# Shaping a nanobody against a Duncaniella DUF1573 protein

The target is a DUF1573 domain-containing protein from Duncaniella, possibly just one domain of it: STGLSELASDTLSETLPKVISNTNNIVDVDENIINLEKVQVGSSLHRDVLFSNIGNDTVFINKVVASCNCMELVFMEEYLKPNSDIKAILNYKADTIPESIEGTIHIFYKDFESPSVIQIKGLKIN

The starting nanobody, numbered sequentially rather than by an antibody scheme: QVQLVESGGGLVQAGDSLRLACAASGITFSLYAMGWFRQAPGKEREYIARISGGGDFSYYADSVKGRYTISRDNAKNTAYLQMNSLKPEDTANYYCAASDDASGISSESFYDYWGQGTQVTVSS

Predicted starting complex, target first:
Amino acid sequence: STGLSELASDTLSETLPKVISNTNNIVDVDENIINLEKVQVGSSLHRDVLFSNIGNDTVFINKVVASCNCMELVFMEEYLKPNSDIKAILNYKADTIPESIEGTIHIFYKDFESPSVIQIKGLKIN
Amino acid sequence: QVQLVESGGGLVQAGDSLRLACAASGITFSLYAMGWFRQAPGKEREYIARISGGGDFSYYADSVKGRYTISRDNAKNTAYLQMNSLKPEDTANYYCAASDDASGISSESFYDYWGQGTQVTVSS
């Protein structure tokens, strides 16, 4: 995972959170958390998310499941080669109700039991 | 039996706009993400755009960003591609495709169903 100081130093709406996946040595990282911070009601945003394969085998992405239709995570490639990163795009659309953002995204890998789990947090504001 | 049928292609002049439609049958349309691809003569098929099953999220290839808009009407089981400021380089056969919305993958191999294509020709 990336350090918190790197995330804090990025002042653009895009933050580059990193999710690590390792087929040989997967550590269940307690909930990778992407904090969207404050999001205006009625707005949409996107954010790049890096996925890293630190293992010895190519990892194949099988399925991506979001907890609501207000968000999605989209991969442009279906493979993560050993010791490589790929980029996915997180899309979020805020409704008009100013309340907290809570969601999860599960990424399932072919021939691998444990999904990657990303927790999405934030606050919709007027 | 799942069918995707494209329409709206044709011959237009550079600078014109054109709207393609993709009518779907045989699926529960709102459960499928819809995509558009194109294939120019002598080239590999190229990803253009994707819209989520609910219609809330759209994603575009850099080559068309700002000129094309993908949309859908789930009541009519139809997806659309609005193409503005057309250029001769946009000449291609345009295909719509459907993927299980939960896949979250834009790669061509993850689209389960494909239309037959509709030709768009842009003259200078």
């Amino acid at each position: 995972s990336t350090g918190l100081s790197e995330l804090a130093s990025d002042t653009l709406s895009e933050t580059l959170p990193k999710v690590i996946s390792n087929t040989n040595n997967i550590v269940d990282v307690d909930e990778n958390i992407i904090n969207l911070e404050k999001v205006q009601v009625g707005s949409s945003l996107h954010r790049d998310v890096l996925f890293s394969n630190i293992g010895n085998d190519t990892v194949f992405i099988n399925k991506v499941v979001a907890s609501c239709n207000c968000m999605e995570l989209v991969f442009m490639e279906e493979y993560l080669k050993p010791n490589s990163d790929i980029k996915a795009i997180l899309n979020y659309k805020a409704d008009t109700i100013p309340e907290s953002i809570e969601g999860t995204i599960h990424i399932f890998y072919k021939d691998f039991e444990s999904p990657s789990v990303i927790q999405i947090k934030g606050l919709k504001i007027n | 039996q799942v069918q995707l049928v494209e329409s709206g292609g044709g011959l237009v002049q550079a600078g014109d706009s054109l709207r393609l439609a993709c009518a779907a049958s045989g699926i529960t349309f709102s459960l499928y993400a819809m995509g558009w691809f194109r294939q120019a003569p002598g080239k590999e098929r190229e990803y253009i755009a994707r819209i989520s099953g609910g219609g809330d999220f759209s994603y575009y290839a850099d080559s068309v960003k700002g000129r094309y808009t993908i949309s859908r009407d789930n009541a009519k089981n139809t997806a659309y591609l609005q193409m503005n400021s057309l250029k001769p380089e946009d000449t291609a056969n345009y295909y719509c495709a459907a993927s299980d919305d939960a896949s979250g993958i834009s790669s061509e191999s993850f689209y389960d169903y494909w239309g037959q294509g509709t030709q768009v020709t842009v003259s200078s």

Every structure and binding outcome here came from computation, and none was measured.

## CDR3 and its surroundings

The first design made the change A102K in the binder's CDR3 loop, where Ala102 had a backbone hydrogen bond with target Val64. Introduced into this binder, A102K was predicted to be neutral for binding, so it was not kept. Lys102 found no lasting partner, while binder Ile105 gained a backbone bond with target Phe75 and binder Phe110 reached target Glu77. These gains and losses may have cancelled out.

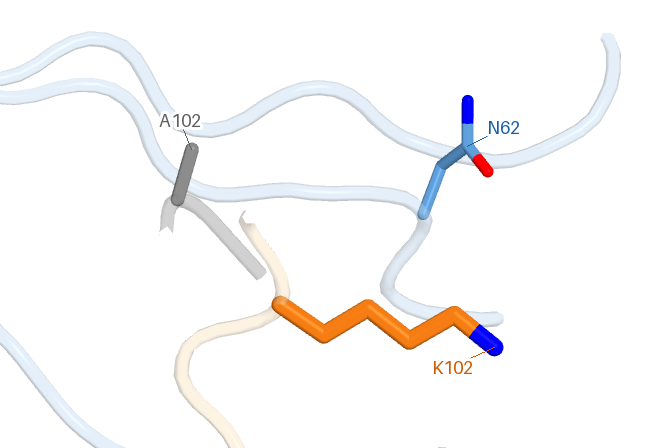
A102K near target Asn62, with the old binder laid onto the new pose; in close-ups, the old side chain is gray, the new one orange and target residues blue. Only one of the repeated predictions is pictured each time, with dashes for its possible hydrogen bonds; only those that persist from model to model count as bonds in the text.

F110L replaced a CDR3 ring that rested against target Glu78. The predicted outcome, compared with the starting nanobody, was a large gain, and this became the working design. Leu110 made no consistent contact with the target, so its own interactions do not explain the result. Removing the ring may have let the loop settle differently.

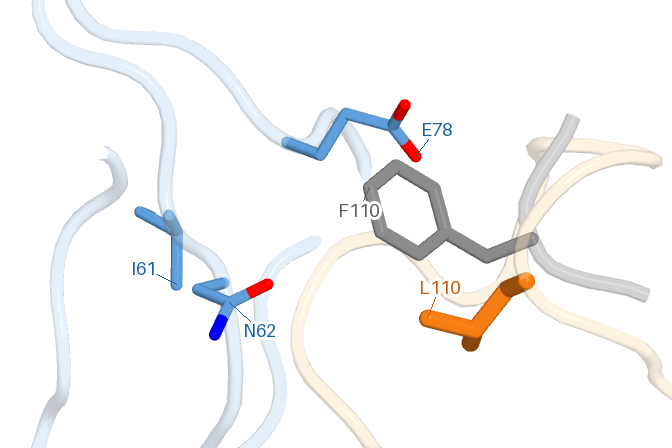
F110L with target Ile61, Asn62 and Glu78.

Y59E+D101E+S107K involved both CDR2 and CDR3. Tyr59 hydrogen-bonded to target Glu72 and Asn91 and lay against Val74. Asp101 met target Lys63 and the backbone of Val64, and Ser107 hydrogen-bonded to target Glu78. Once these changes were adopted, the binder was predicted to bind far more loosely, with no reliable pose, and they were dropped. Putting a negative charge near Glu72 was one plausible cause, though the three effects could not be separated.

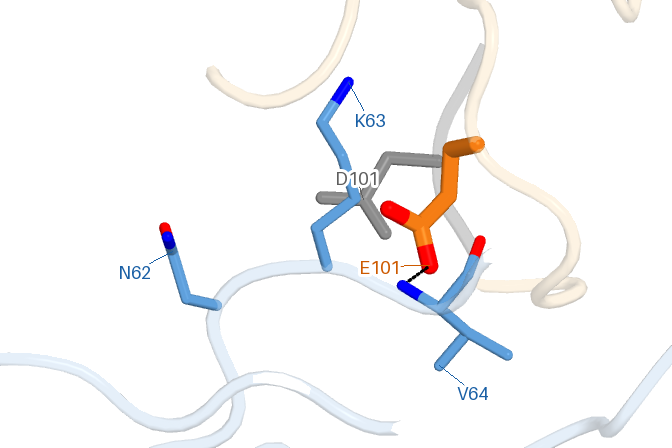
D101E with target Asn62, Lys63 and Val64.

The next design tried A102F. In the working design, Ala102 now sat against target Val74 and shared a backbone hydrogen bond with Phe75. Carrying A102F, the binder formed a stronger modelled interaction, and the change was kept. Phe102 preserved both contacts and also lay against target Glu72. The ring probably covered nonpolar surface that alanine's methyl group could not reach.

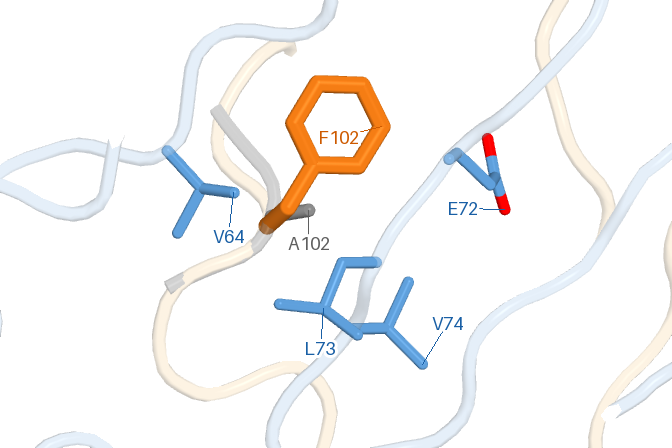
A102F with target Val64, Glu72, Leu73 and Val74.

D101S+S106N+L110K stayed within CDR3. Asp101 by now only grazed target Asn62, and Leu110 had no regular partner. Ser106 lay against target Met76 and hydrogen-bonded to its backbone and to Glu77. With these changes in place, predicted binding was stronger, and all three entered the working design.

Ser101 had no stable contact, Asn106 kept only the packing on Met76, and Lys110 reached target Glu78. Binder Gly104 gained a backbone bond with Glu77, while binder Tyr47 and Ile105 lost contacts with Met76 and Ser103 lost one with Glu78. Removing an acid and adding a lysine may have suited this acidic stretch of the target, but no single change could be credited.

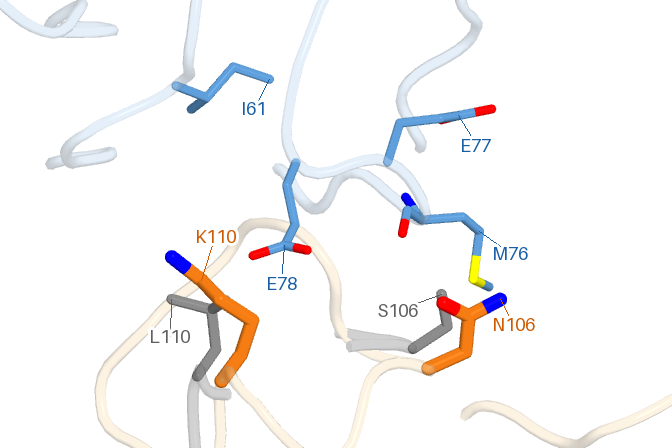
S106N and L110K with target Ile61, Met76, Glu77 and Glu78.

## CDR2 alongside CDR3

G53P altered a CDR2 glycine that had no steady hold on the target. Introduced alone, it was a neutral change for predicted binding, and the working design stayed as it was. Pro53 just brushed target Glu72. Proline restricts the backbone, and the loop apparently tolerated that without benefiting.

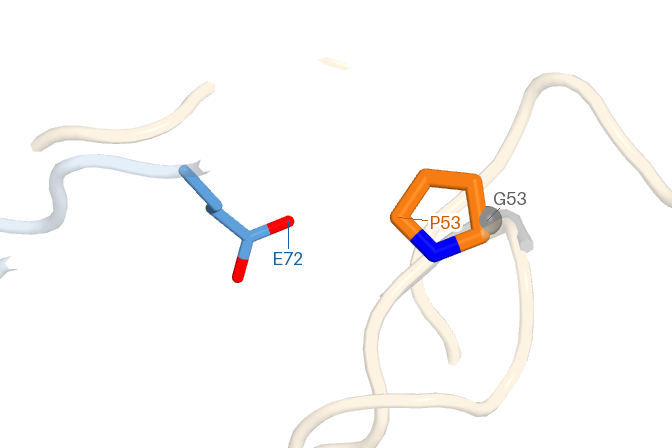
G53P beside target Glu72.

Next came F57S+F102I+G104K. Phe57 nestled against target Cys70, Met71, Glu72, Asn91, Tyr92 and Lys93. Phe102 covered target Val64, Glu72 and Val74 and kept its backbone bond with Phe75, while Gly104 made backbone bonds with target Phe75 and Glu77. The computed outcome against the working design was a large loss, and the trio was discarded. No trustworthy pose emerged. Removing two rings and adding bulk at a close backbone contact could each have contributed.

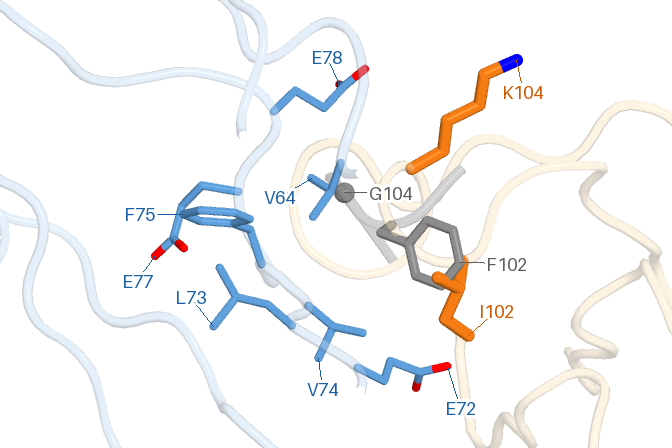
F102I and G104K, laid onto the earlier design's pose, with target Val64, Glu72 to Phe75, Glu77 and Glu78.

G53P+S58A+S107K revisited two changes and added a third. Neither Gly53 nor Ser58 engaged the target consistently, and Ser107 now made only glancing contact with target Glu78. Once this set was adopted, the binder was expected to bind more tightly, making it the new working design.

Pro53 again brushed Glu72, Ala58 had no regular contact, and Lys107 settled against Glu78. A lysine beside a glutamate offered a tempting explanation, especially as G53P alone had been neutral. However, S107K was never tested by itself, and it had also been part of the poorly performing Y59E+D101E+S107K.

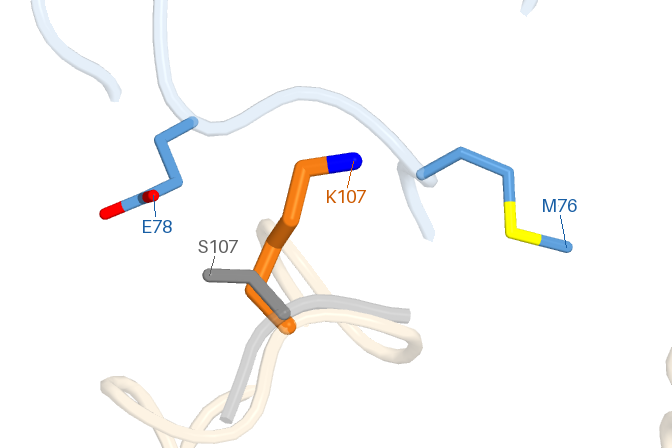
S107K with target Met76 and Glu78.

F57K changed only the CDR2 ring lying across target Cys70 to Glu72 and Asn91 to Lys93. Carrying it, the binder had a far weaker predicted interaction than the working design, which kept Phe57. The variant could not be placed with confidence. A flexible, charged chain was probably a poor substitute for a flat ring, even with Glu72 close by.

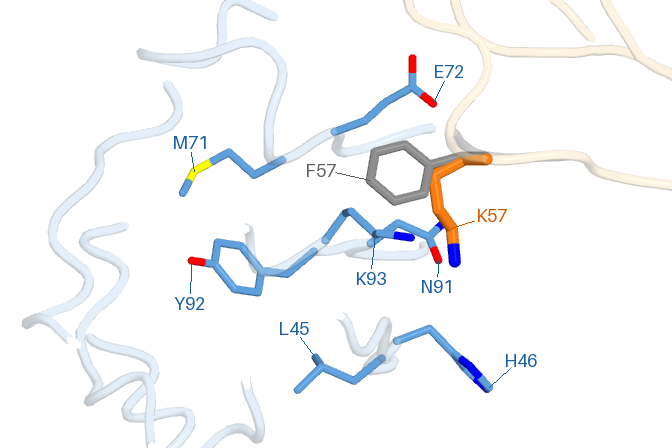
F57K, laid onto the earlier design's pose, with target residues including Met71, Glu72 and Asn91 to Lys93.

## The backbone contact at target Phe75 and Glu77

G104R put a long, positive side chain on the binder glycine that hydrogen-bonded to the backbones of target Phe75 and Glu77. With G104R in place, modelled binding was much weaker, and the change was rejected. There was no dependable pose to inspect. The nearby glutamates might have welcomed the charge, but such a close backbone approach probably left little room for arginine.

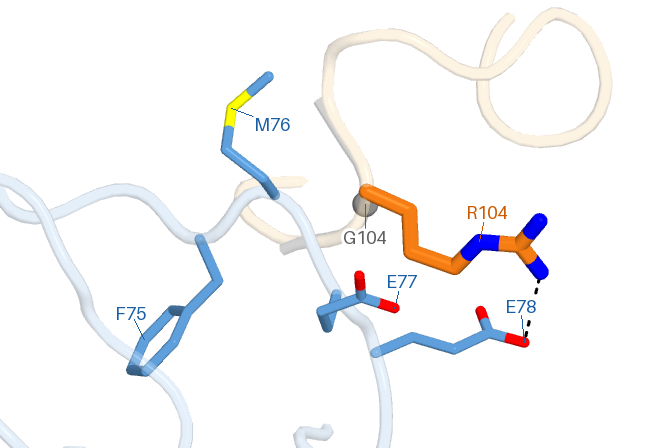
G104R with target Phe75, Met76, Glu77 and Glu78.

G104Q tried an uncharged side chain at the same backbone contact. It was a large setback for predicted binding, so Gly104 stayed. Gln104 retained the bond with Phe75 and rested against Glu77 and Glu78, but the backbone bond with Glu77 disappeared, and binder Phe102 lost touch with target Val74. Together with the arginine and lysine designs, this suggested that the position needed glycine's small size or backbone freedom.

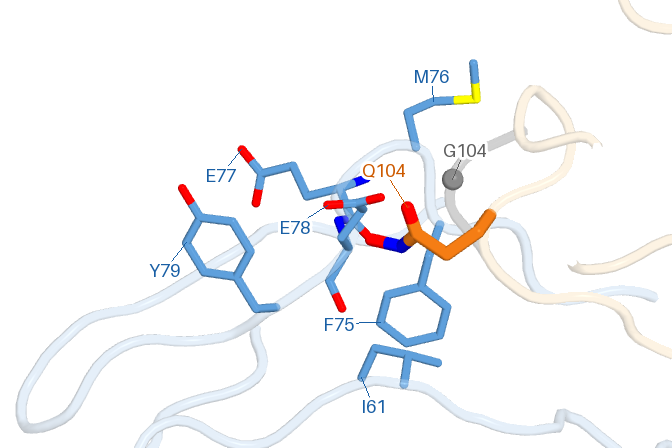
G104Q with target Ile61 and Phe75 to Tyr79.

## Around target Glu72

S52R replaced a small CDR2 residue that only skimmed target Glu72. The predicted outcome was a heavy loss relative to the working design, and Ser52 was retained. The complex had no convincing pose. Arginine can pair with glutamate, but with binder Phe57, Tyr59 and Phe102 already gathered around Glu72, it may not have fitted.

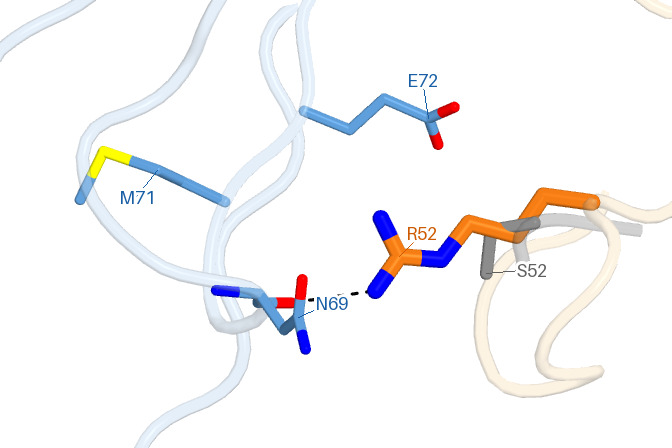
S52R with target Asn69, Met71 and Glu72.

F102Y added a hydroxyl to the binder ring covering target Val64, Glu72 and Val74. With this variant adopted, the binder was predicted to bind about as before, and the working design kept phenylalanine. Tyr102 maintained the contacts with Val64 and Glu72 and the backbone bond with Phe75, though not the packing on Val74. The ring seemed to be the useful part, with the hydroxyl adding no net benefit.

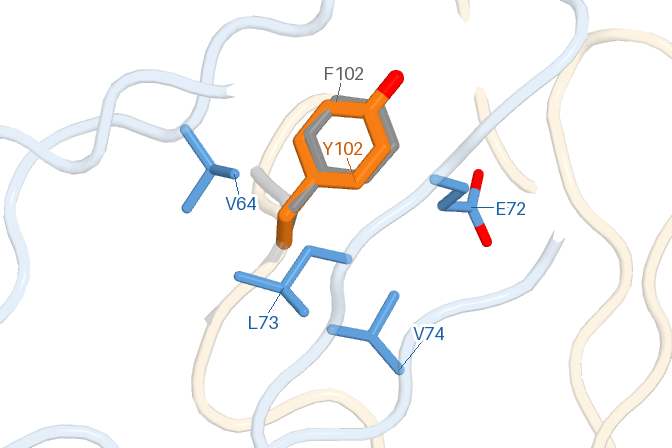
F102Y with target Val64, Glu72, Leu73 and Val74.

Y59F removed a hydroxyl from binder Tyr59, which hydrogen-bonded to target Glu72 and Asn91 and leaned on Val74 and Ile89. Carrying Y59F, the binder formed a far weaker computed interaction, and the change was dropped. Phe59 still met Val74 and Ile89 and added Met76, but both hydrogen bonds were gone. Binder Arg50 gained a salt bridge with Glu72, and binder Ser109 a hydrogen bond with Glu78. These apparently could not replace the hydroxyl's bonds.

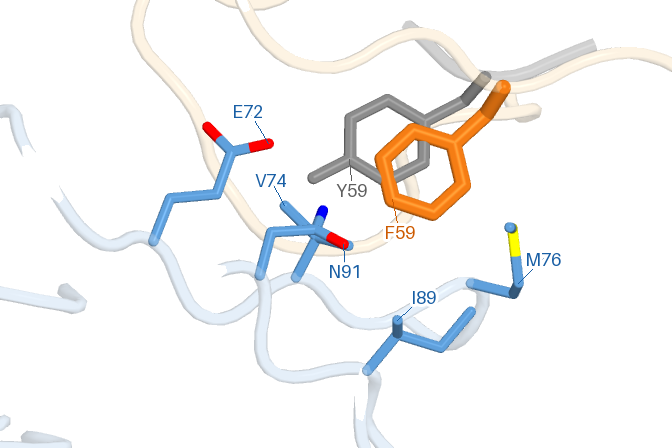
Y59F with target Glu72, Val74, Met76, Ile89 and Asn91.

F57D placed a short acid where the binder's ring spanned target Cys70 to Glu72 and Asn91 to Lys93. With F57D in place, predicted binding fell far below that of the working design, so Phe57 remained. No credible pose was found. Since serine, lysine and aspartate had all appeared in much poorer designs, loss of the ring was a likelier common cause than any one charge.

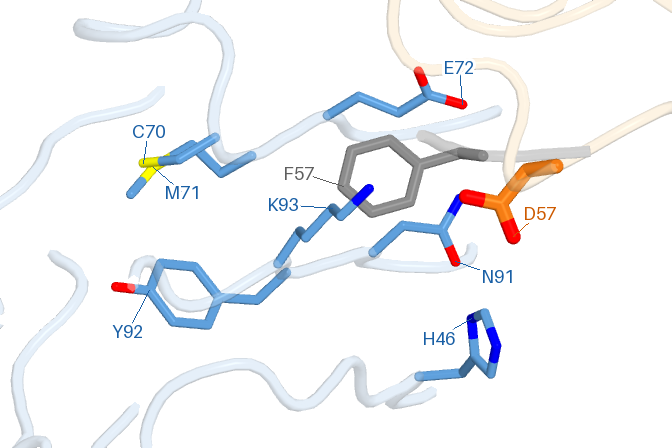
F57D with target His46, Cys70 to Glu72 and Asn91 to Lys93.

## Target Met76 and the edge of CDR2

N106F swapped the polar CDR3 residue resting on target Met76 for an aromatic one. Introduced into the working design, it was a major setback for modelled binding and was not kept. Phe106 still lay against Met76. Elsewhere, binder Tyr59 lost contact with target Ile89, and binder Arg50 formed a salt bridge with Glu72. The bulky ring may have nudged the interface, although these small differences did not fully explain the loss.

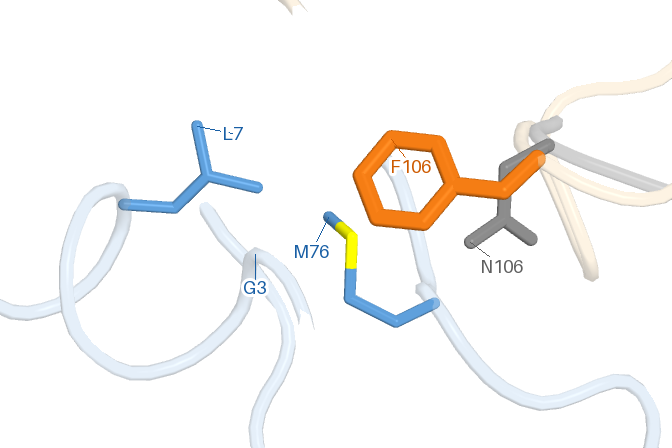
N106F with target Gly3, Leu7 and Met76.

I105A shortened a binder residue that sat on target Val74 and Met76 and made a backbone bond with Phe75. Its computed outcome was a large loss, leaving Ile105 in the working design. The pose became uncertain. Alanine can make the same backbone bond, so the missing hydrophobic bulk was the likely cause.

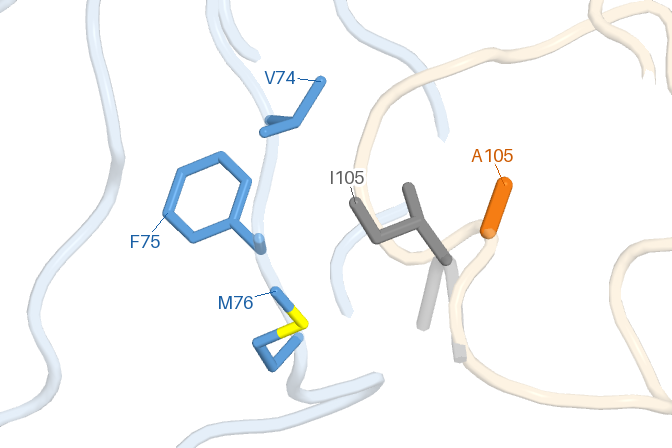
I105A, laid onto the earlier design's pose, with target Val74, Phe75 and Met76.

S52N modestly enlarged the binder serine at the fringe of target Glu72. Once it was adopted, the binder was predicted to bind more loosely, so it was set aside. Asn52 both pressed against Glu72 and hydrogen-bonded to it, yet the added contact did not pay off. As with arginine, a larger side chain may have crowded the residues already there.

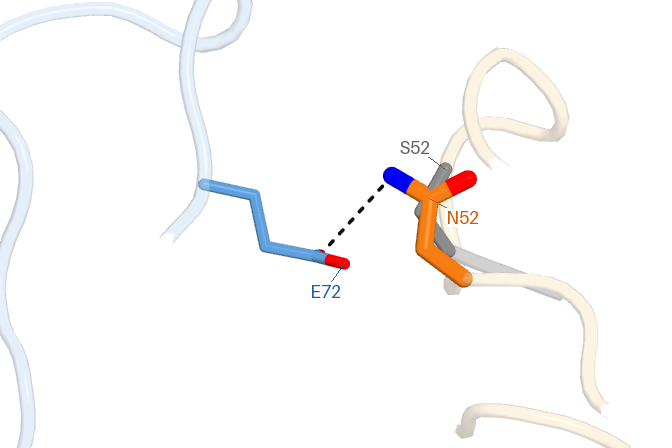
S52N beside target Glu72.

## What this target wants

The best design overall carried G53P+S58A+D101S+A102F+S106N+S107K+F110K, with position 110 changed by way of leucine. It had a confidently modelled interface and far better predicted binding than the start.

Its sequence: QVQLVESGGGLVQAGDSLRLACAASGITFSLYAMGWFRQAPGKEREYIARISPGGDFAYYADSVKGRYTISRDNAKNTAYLQMNSLKPEDTANYYCAASDSFSGINKESKYDYWGQGTQVTVSS

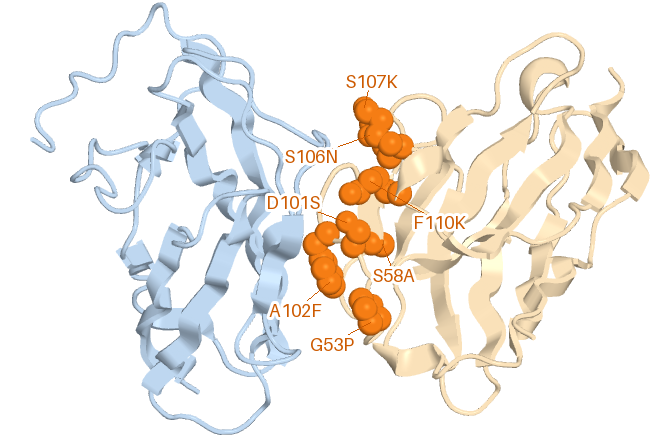
The final complex, with the target pale blue, the binder pale orange and side chains that differ from the start shown as orange spheres.

In the binder's CDR2, the predictions favor a phenylalanine at 57, lying across target Cys70 to Glu72 and Asn91 to Lys93. They also favor tyrosine at 59, with its hydroxyl available to target Glu72 and Asn91.

In CDR3, they favor a close backbone fit along target Phe75 and Glu77, with glycine at 104. Around it belong an aromatic ring at 102, either phenylalanine or tyrosine, and a substantial hydrophobic residue such as isoleucine at 105, covering target Val74 and Met76. Lysines at 107 and 110 appear to suit target Glu78, though both arrived alongside other changes.

The predictions argue against charged replacements at 57, losing the hydroxyl at 59, trimming 105, adding bulk at 52 or 104, and phenylalanine at 106 or 110. Even beside the target's glutamates, they favor keeping the rings and backbone bonds in place over adding a charge or hydrogen bond that might disturb them.